Engineer: What is the starting design, and how does it sit on its target?

The target is a Rhodobacterales enamine deaminase, RidA: MITRHIQGKIHHRIVEHGDTVYIGGLVATDKTKDMKGQAQEIFGKLEELLAQAGTSKEKLLQVMIYSAAFDQKDAFNEAWCEWLAPETFPVRAYIGGAELSPGTLVEVVTVASK

The binder is an antibody Fv: VH: QVQLQHSGGGLEQPGGSLRISCAASGFTSSFHSSSWVRQAPGKGLQWVSTIIDSDDTTHYADSVRGRFTVSRDTSKNMVYLQMNSLRVEDTALYYCVKRKAILLFWGQGTLVTVSS VL: DIQMTQSPATLSVSPGETVTLSCRASQSTMLFLAWYRHKAGQAPMILVSGITNRASGAPARFSGSGYGTEFTLTITSLQSEDFAVYYCLQSLQFPWTFGQGTKVEVK

Structure prediction before any mutation:
């Protein structure tokens, strides 16, 4: 069974299939923040979306991280480790060199379990 | 402020059983995991076990695996350590430790003494 | 397992001095490195988490630094309550492991 939530113009923000939750790309709204600040805002948005889908950050499966600059990975990881505990880390990739809209340092695409 | 209240503890004979517990209170969101850490007389700190709050997955130090069981009661916000087949070397001050990402919150500890 | 090695084992100093304690891990702990002060008869007091983040309630004289596998705790202007044993802890992977401790004692 597929369930779709939060319809935008060309996508849904959340798509569920069985016990698997897919969350579309998230970016920070406040483009004046540094990498850590933008990551923190994204994680807050992600927690809200996970809760709407009846799950939590402890049930993340996969997180794809698209970053404008690889050399800011440590700043992103600072927000990450302040947000998650190691025992429930998802699989993850941090990809630098992404061309993102002006001011956007990072975009995060997520899969979680219920 | 997070407060971790210990209960249980006491004296047991080798081969006996004891259950210790830890209750969390205070103004905080949920924790990622709960752990037990112990300190034997004259020794350093040793991690004993962890239970993960989201799915109740458990982990144990080799020295206690098969003898100790960590568990939770979410309705009471309680974490337990059931200690079976106790040995003299299990004598220690046992601390409850709750994790929220990089942050760890410690209780005051409860003493478990195992002697004949 | 990640081995945690502290140095020195014992440090004899006078009140008011500035001291630096070292902790080395056998492999990276990422940000999951913490420092504790343990005074006899008391629970361990967290001083620093995440390598550099001074814990709420920890005195401002404590600071942590390092990256990867090498970490230091600095105590400026030692106070009487600082004569205690200090531990580093990695909590990245199980088993969690502690350094063997550094005893800071009055000269």
């Amino acid at each position: 069974m597929i369930t779709r939530h939060i319809q935008g113009k060309i996508h849904h923000r959340i798509v569920e299939h069985g016990d698997t939750v897919y969350i579309g790309g998230l970016v920070a709204t406040d483009k004046t923040k540094d990498m850590k600040g933008q990551a923190q805002e994204i994680f807050g948005k992600l927690e809200e979306l996970l809760a709407q889908a009846g799950t939590s950050k402890e049930k993340l499966l996969q997180v794809m991280i698209y970053s404008a600059a690889f050399d800011q990975k440590d700043a992103f990881n600072e927000a990450w480790c302040e947000w998650l505990a190691p025992e429930t880390f998802p699989v993850r990739a941090y990809i630098g060199g992404a061309e993102l809209s002006p001011g956007t340092l990072v975009e995060v695409v997520t899969v979680a379990s219920k | 402020q997070v407060q971790l209240q210990h209960s249980g503890g006491g004296l047991e004979q080798p081969g006996g059983s004891l259950r210790i517990s830890c209750a969390a209170s205070g103004f905080t969101s949920s924790f990622h995991s709960s752990s037990w850490v112990r300190q034997a007389p004259g020794k350093g700190l040793q991690w004993v076990s962890t239970i993960i709050d989201s799915d109740d997955t458990t982990h144990y130090a080799d020295s206690v695996r098969g003898r100790f069981t960590v568990s939770r009661d979410t309705s009471k916000n309680m974490v337990y350590l059931q200690m079976n087949s106790l040995r003299v070397e299990d004598t220690a001050l046992y601390y409850c430790v709750k994790r929220k990402a990089i942050l760890l919150f410690w209780g005051q500890g409860t003493l478990v003494t195992v002697s004949s | 397992d990640i081995q945690m090695t502290q140095s020195p084992a014992t440090l004899s100093v006078s009140p008011g001095e500035t001291v630096t304690l070292s902790c080395r891990a056998s492999q990276s702990t990422m940000l999951f490195l913490a420092w504790y002060r343990h005074k006899a008869g008391q629970a361990p007091m967290i001083l620093v988490s995440g390598i550099t983040n001074r814990a709420s309630g920890a005195p401002a004289r404590f600071s942590g630094s390092g990256y990867g596998t090498e970490f230091t705790l600095t105590i400026t202007s030692l106070q009487s309550e600082d004569f205690a044993v200090y531990y580093c802890l990695q909590s990245l992977q199980f088993p969690w492991t502690f350094g063997q401790g550094t005893k800071v004692e009055v000269k």

Analyst: All structures and binding effects here are computed, not measured. Numbering runs sequentially along each chain, and residues without a chain label are the target's.

The antibody covers a patch of helices and loops. Heavy-chain Arg99 forms a salt bridge with Glu87, which heavy-chain Ser33 hydrogen-bonds. Heavy-chain His32 hydrogen-bonds Glu58, and heavy-chain Ala101 and Ile102 lie against Cys81 through Trp83. Light-chain hydrophobic residues cover Cys81, Pro86 and Phe89.

Engineer: Is heavy-chain H32D, in CDR-H1, an upgrade or a downgrade for binding?

Analyst: Neither; a predicted sideways move, so the start remains the working design. Aspartate still touches Ala85 but trades the hydrogen bond to Glu58 for a nearby like charge. The contacts don't explain why that costs so little.

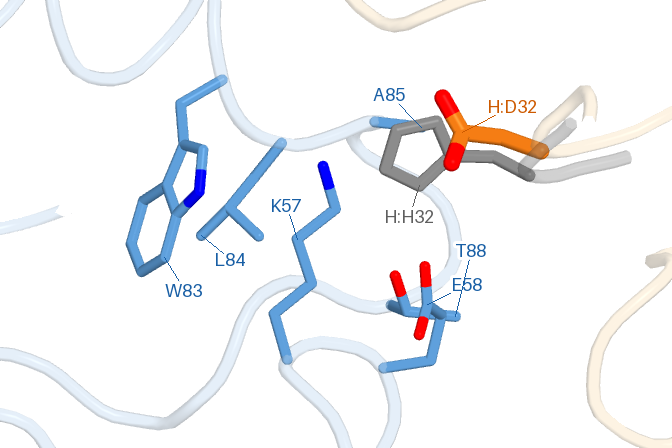
Heavy-chain H32D near Glu58 and Ala85, with the old side chain gray, the new one orange and target residues blue. In every panel, a dashed line is a polar contact in that particular model; the discussion ignores those that don't recur across predictions.

Engineer: Tell me whether heavy-chain S54A+A101G affects binding.

Analyst: It seems to: predicted binding weakens sharply. The new CDR-H2 alanine still touches Glu58, but the CDR-H3 glycine loses Glu82 and Trp83, and neighboring contacts slip. The missing methyl group may matter, though neither substitution is isolated.

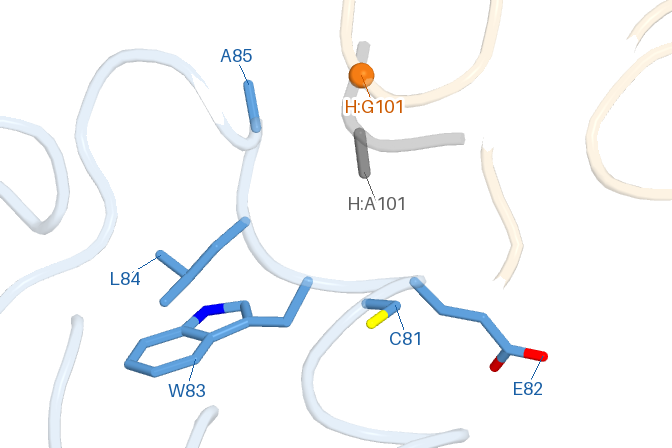
Heavy-chain A101G near Glu82 and Trp83.

Engineer: Would heavy-chain A101D hurt the binder's grip?

Analyst: Yes, it is predicted to weaken binding. Aspartate gains a salt bridge with Lys57 but gives up Glu82 and Trp83, and heavy-chain Ile102 also leaves Glu82. Close nonpolar contact seems worth more here than the charge pair.

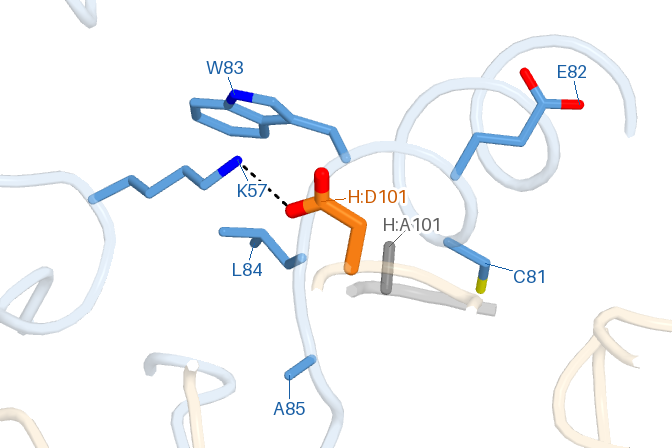
Heavy-chain A101D near Lys57, Glu82 and Trp83.

Engineer: Does light-chain L92F, in CDR-L3, gain or lose affinity?

Analyst: It gains predicted affinity and becomes the working design. Both side chains rest against Pro86, but an aromatic face may suit the proline ring better.

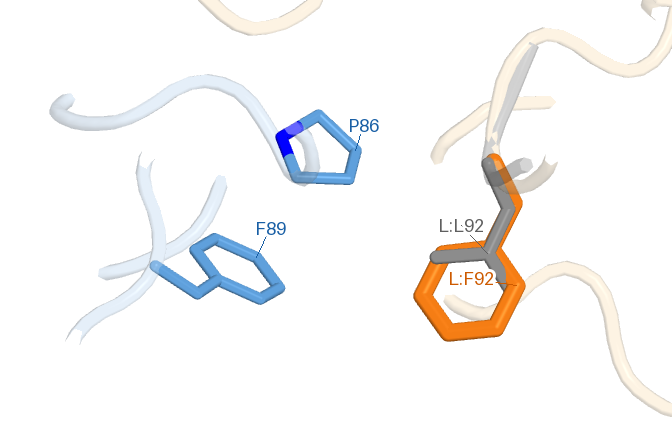
Light-chain L92F near Pro86 and Phe89.

Engineer: Would heavy-chain S33A+S54D bind less well than the working design?

Analyst: Yes, less well, by prediction. Aspartate keeps the Glu58 contact and adds a salt bridge with Lys59, but alanine lacks the hydroxyl that bonded to Glu87. That loss plausibly outweighs the gain.

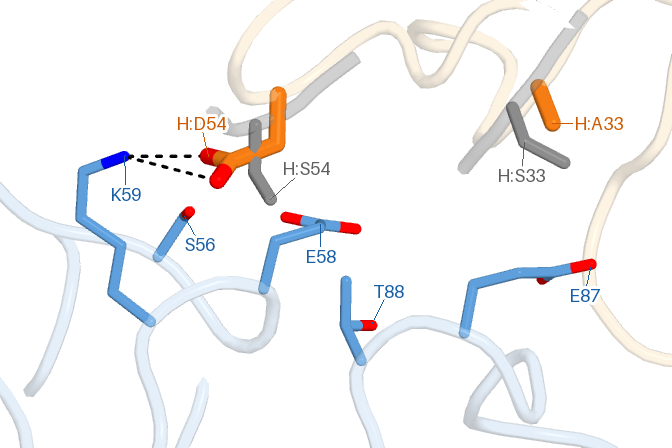
Heavy-chain S33A+S54D near Glu58, Lys59 and Glu87.

Engineer: Is heavy-chain H32Y + light-chain S91E an upgrade or a downgrade?

Analyst: A large predicted downgrade. Tyrosine hydrogen-bonds Lys57 instead of Glu58, while glutamate, like the serine before it, only grazes Pro86. Heavy-chain Arg99 loses Ala85 and Pro86, suggesting the pair disturbs the center of the interface.

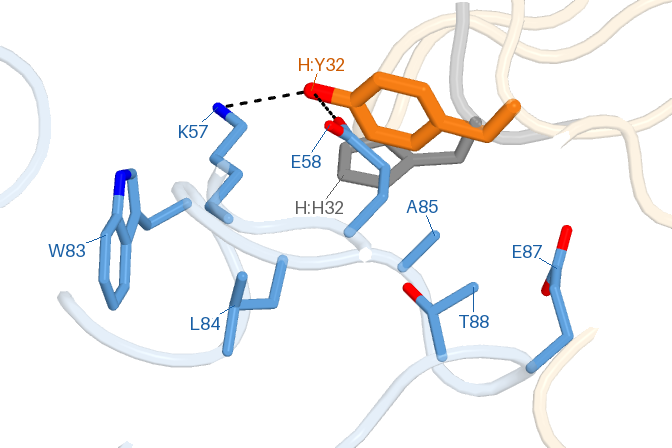
Heavy-chain H32Y near Lys57, Glu58 and Ala85.

Engineer: Does heavy-chain S33T + light-chain F32L affect binding?

Analyst: It seems to: predicted binding falls steeply, and no reliable bound arrangement emerges. The serine bonded to Glu87, and the CDR-L1 phenylalanine spanned Cys81, Pro86 and Phe89. Either substitution could be responsible.

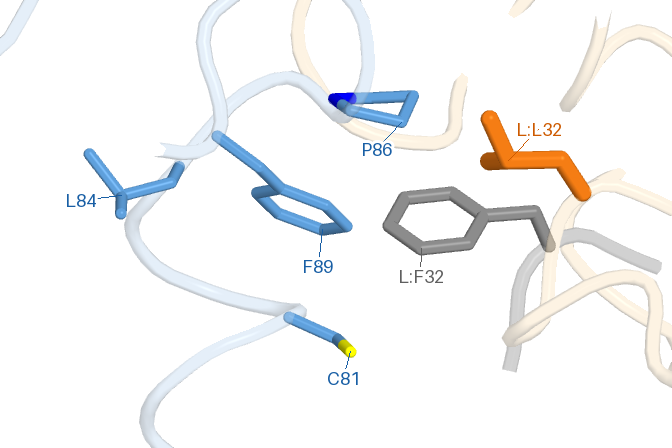
Light-chain F32L near Cys81, Pro86 and Phe89.

Engineer: Would heavy-chain H32Y alone hurt the grip?

Analyst: Yes, binding is expected to weaken. Tyrosine bonds to Lys57 and the Trp83 backbone, but the Glu58 hydrogen bond goes and heavy-chain Ala101 loses Trp83, perhaps crowded by the larger ring. The earlier pair fared worse, so light-chain S91E probably added harm.

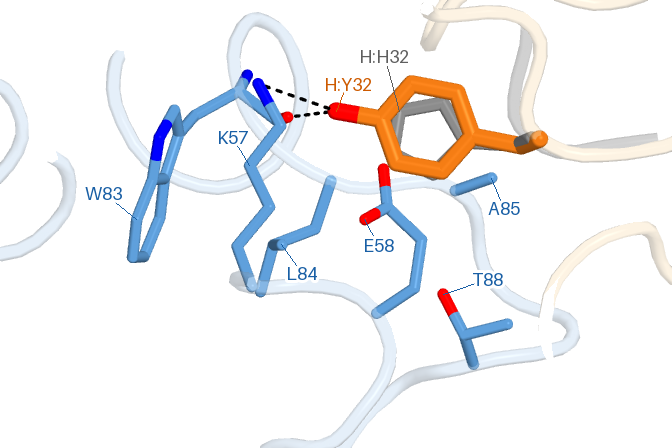
Heavy-chain H32Y near Lys57, Glu58 and Trp83.

Engineer: Does heavy-chain R99K + light-chain S91Y gain or lose affinity?

Analyst: It loses a great deal of predicted affinity. The CDR-H3 arginine lay along Ala85, Pro86 and Glu87, while the serine only brushed Pro86. The model cannot place this variant with confidence, so the cause stays unclear.

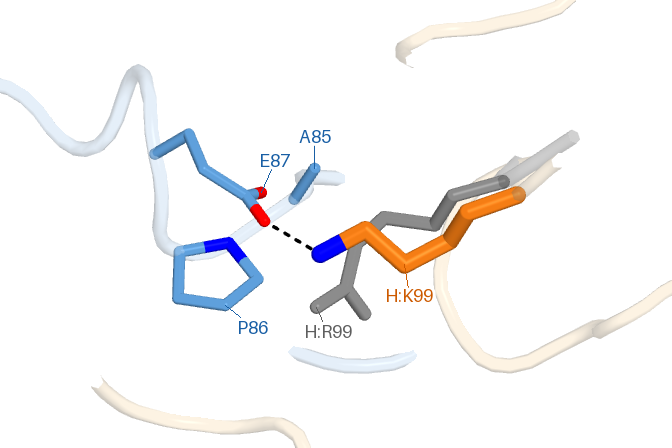
Heavy-chain R99K near Ala85, Pro86 and Glu87.

Engineer: Would heavy-chain R99K + light-chain F94P bind less well?

Analyst: Yes, far less well in the model. Lysine keeps the Glu87 salt bridge but not arginine's broad contact, and proline loses phenylalanine's hold on Glu87. Keeping the charge pair is apparently not enough.

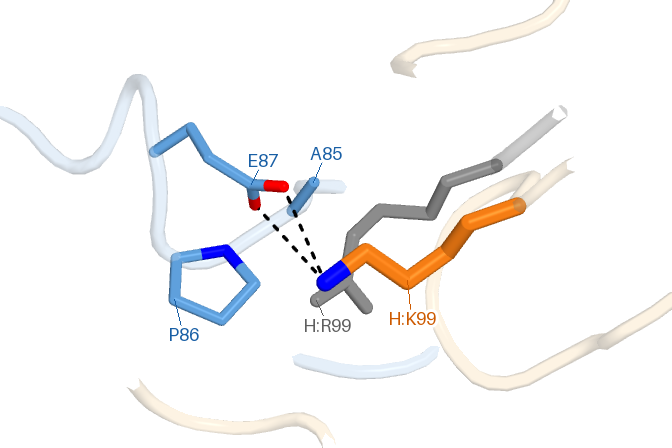
Heavy-chain R99K near Ala85, Pro86 and Glu87.

Engineer: Is light-chain F94Y an upgrade or a downgrade?

Analyst: A predicted downgrade. The ring stays against Glu87 and adds a hydrogen bond to it, while heavy-chain His32 loses Leu84. The new bond may not repay the cost of stripping water from the hydroxyl.

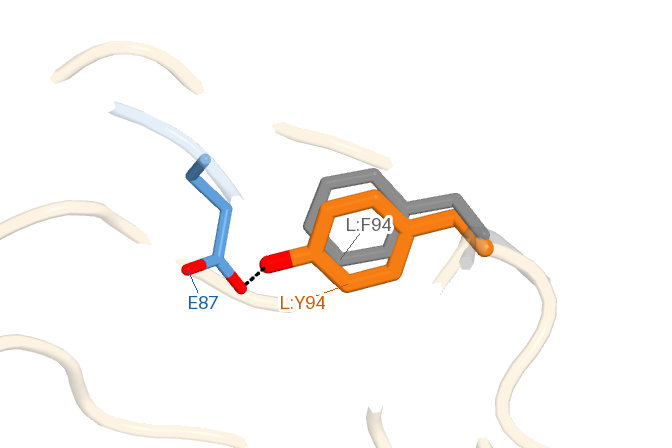
Light-chain F94Y beside Glu87.

Engineer: Tell me whether heavy-chain H32Q+D55G affects binding.

Analyst: It seems to: predicted binding improves, making this the working design. Glutamine gives up the Glu58 hydrogen bond but reaches Lys57 and bonds to the backbone of Trp83 and Ala85, which suits a flexible amide. Neither aspartate nor glycine makes steady contact, yet removing an acid near this acidic patch could also help.

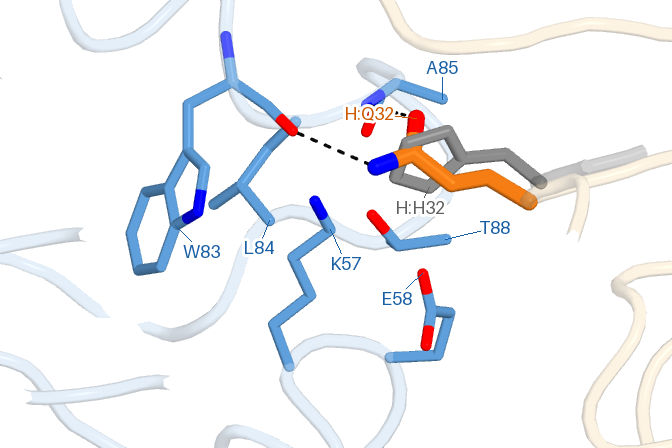
Heavy-chain H32Q near Lys57, Trp83 and Ala85.

Engineer: Would heavy-chain R99F + light-chain F32Y hurt the grip?

Analyst: Yes, severely, according to the prediction. Tyrosine keeps the old ring's contacts and bonds to the backbone of Cys81 and Leu84. The phenylalanine replacing arginine, however, holds nothing steadily, and the Glu87 salt bridge disappears.

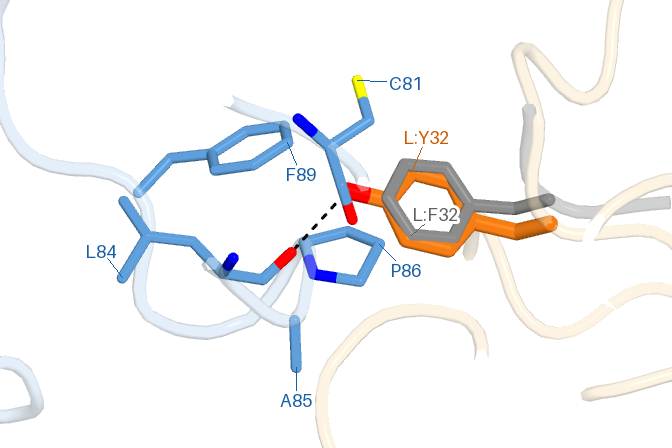
Light-chain F32Y near Cys81, Leu84 and Pro86.

Engineer: Does heavy-chain D53S+S54D gain or lose affinity?

Analyst: It gains predicted affinity and is the new working design. The acid moves one place along CDR-H2 and settles against Glu58, where the old serine by now only skimmed Lys59. The new serine grazes Glu58, which the old aspartate didn't reach. These contacts don't readily explain the gain.

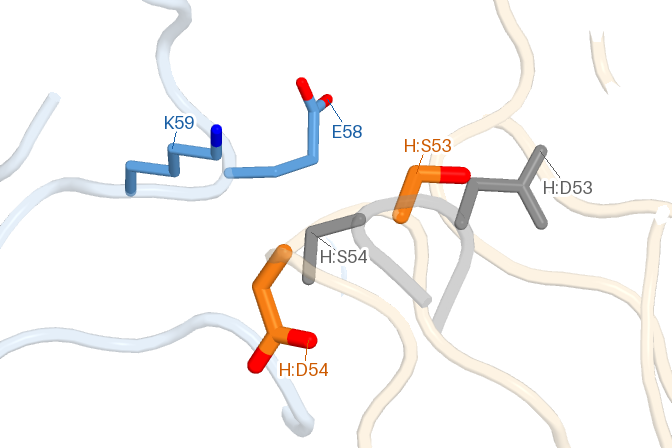
Heavy-chain D53S+S54D near Glu58 and Lys59.

Engineer: Would light-chain F32Y alone bind less well?

Analyst: No, about as well in the model, so the working design stands. The ring still covers Cys81, Pro86 and Phe89, and the added bonds to the Cys81 and Leu84 backbone bring no clear benefit. That points to heavy-chain R99F as the cause of the earlier pair's loss.

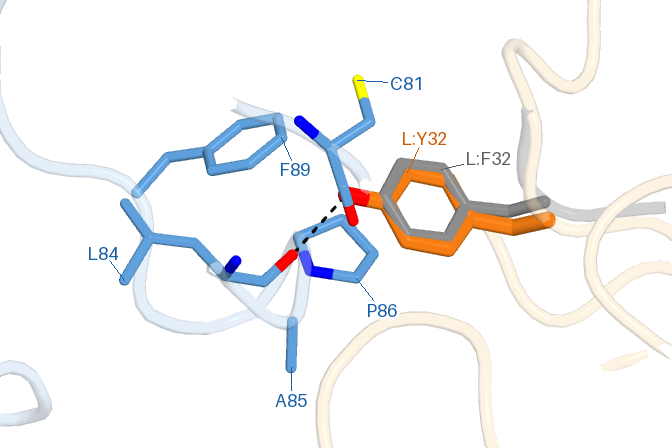
Light-chain F32Y near Cys81, Leu84 and Phe89.

Engineer: Is heavy-chain R99M + light-chain F32A an upgrade or a downgrade?

Analyst: A steep predicted downgrade. Uncharged methionine hardly reaches Glu87, and alanine keeps only a faint touch on Pro86. New contacts from light-chain Met30 to Asn77 and light-chain Phe92 to Phe89 apparently cannot replace the salt bridge and ring.

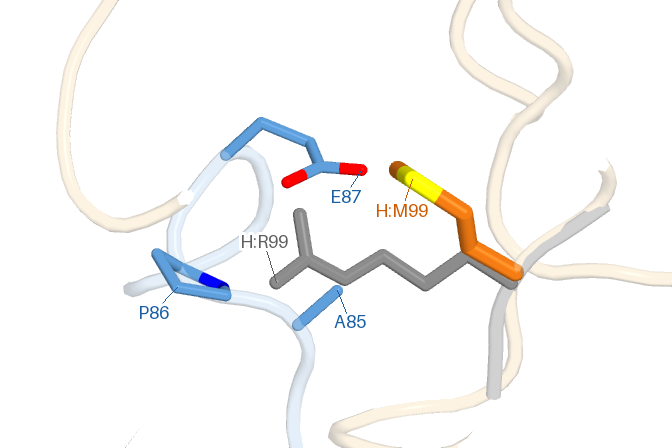
Heavy-chain R99M near Ala85, Pro86 and Glu87.

Engineer: Does heavy-chain Q32H+G55S affect binding?

Analyst: It seems to: predicted binding weakens greatly. Glutamine, which in the working design also bonds to Glu58, gives way to a histidine that loses every one of those hydrogen bonds and the Lys57 contact. Serine loses glycine's slight brush with Lys59. The missing bonds are the likelier cause, though glycine's flexibility may count too.

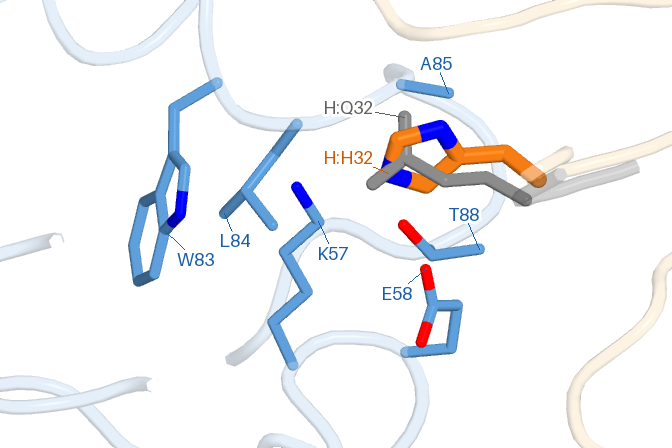
Heavy-chain Q32H near Glu58, Trp83 and Ala85.

Engineer: Which design comes out best?

Analyst: The one carrying heavy-chain H32Q+D53S+S54D+D55G and light-chain L92F. It is predicted to bind far better than the start, with a confidently modelled interface.

Its sequence is: VH: QVQLQHSGGGLEQPGGSLRISCAASGFTSSFQSSSWVRQAPGKGLQWVSTIISDGDTTHYADSVRGRFTVSRDTSKNMVYLQMNSLRVEDTALYYCVKRKAILLFWGQGTLVTVSS VL: DIQMTQSPATLSVSPGETVTLSCRASQSTMLFLAWYRHKAGQAPMILVSGITNRASGAPARFSGSGYGTEFTLTITSLQSEDFAVYYCLQSFQFPWTFGQGTKVEVK

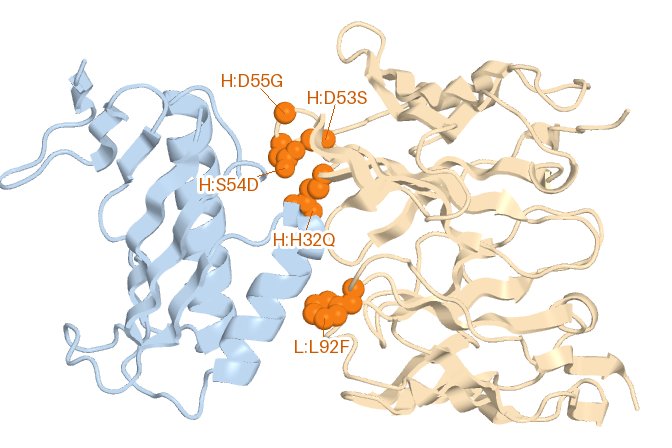
The whole final complex, with the target pale blue, the binder pale orange and side chains that differ from the start as orange spheres.

Engineer: So what does this target want from a binder?

Analyst: The predictions favor surrounding Glu87 with heavy-chain Arg99, the hydroxyl of heavy-chain Ser33 and the ring of light-chain Phe94. Every variant replacing that arginine does far worse, although each carries another substitution too.

They also favor aromatic rings at light-chain 32 and 92 around Pro86, a small nonpolar side chain at heavy-chain 101 against Glu82 and Trp83, and glutamine at heavy-chain 32 to bond with Glu58 and the target's backbone. Serine, aspartate and glycine at heavy-chain 53 to 55 belong to the best design, but their separate contributions are unresolved.

They disfavor aspartate at heavy-chain 101 and tyrosine at heavy-chain 32 or light-chain 94. Each adds a polar contact yet lowers predicted binding, so avoid gaining a bond at the expense of the existing fit.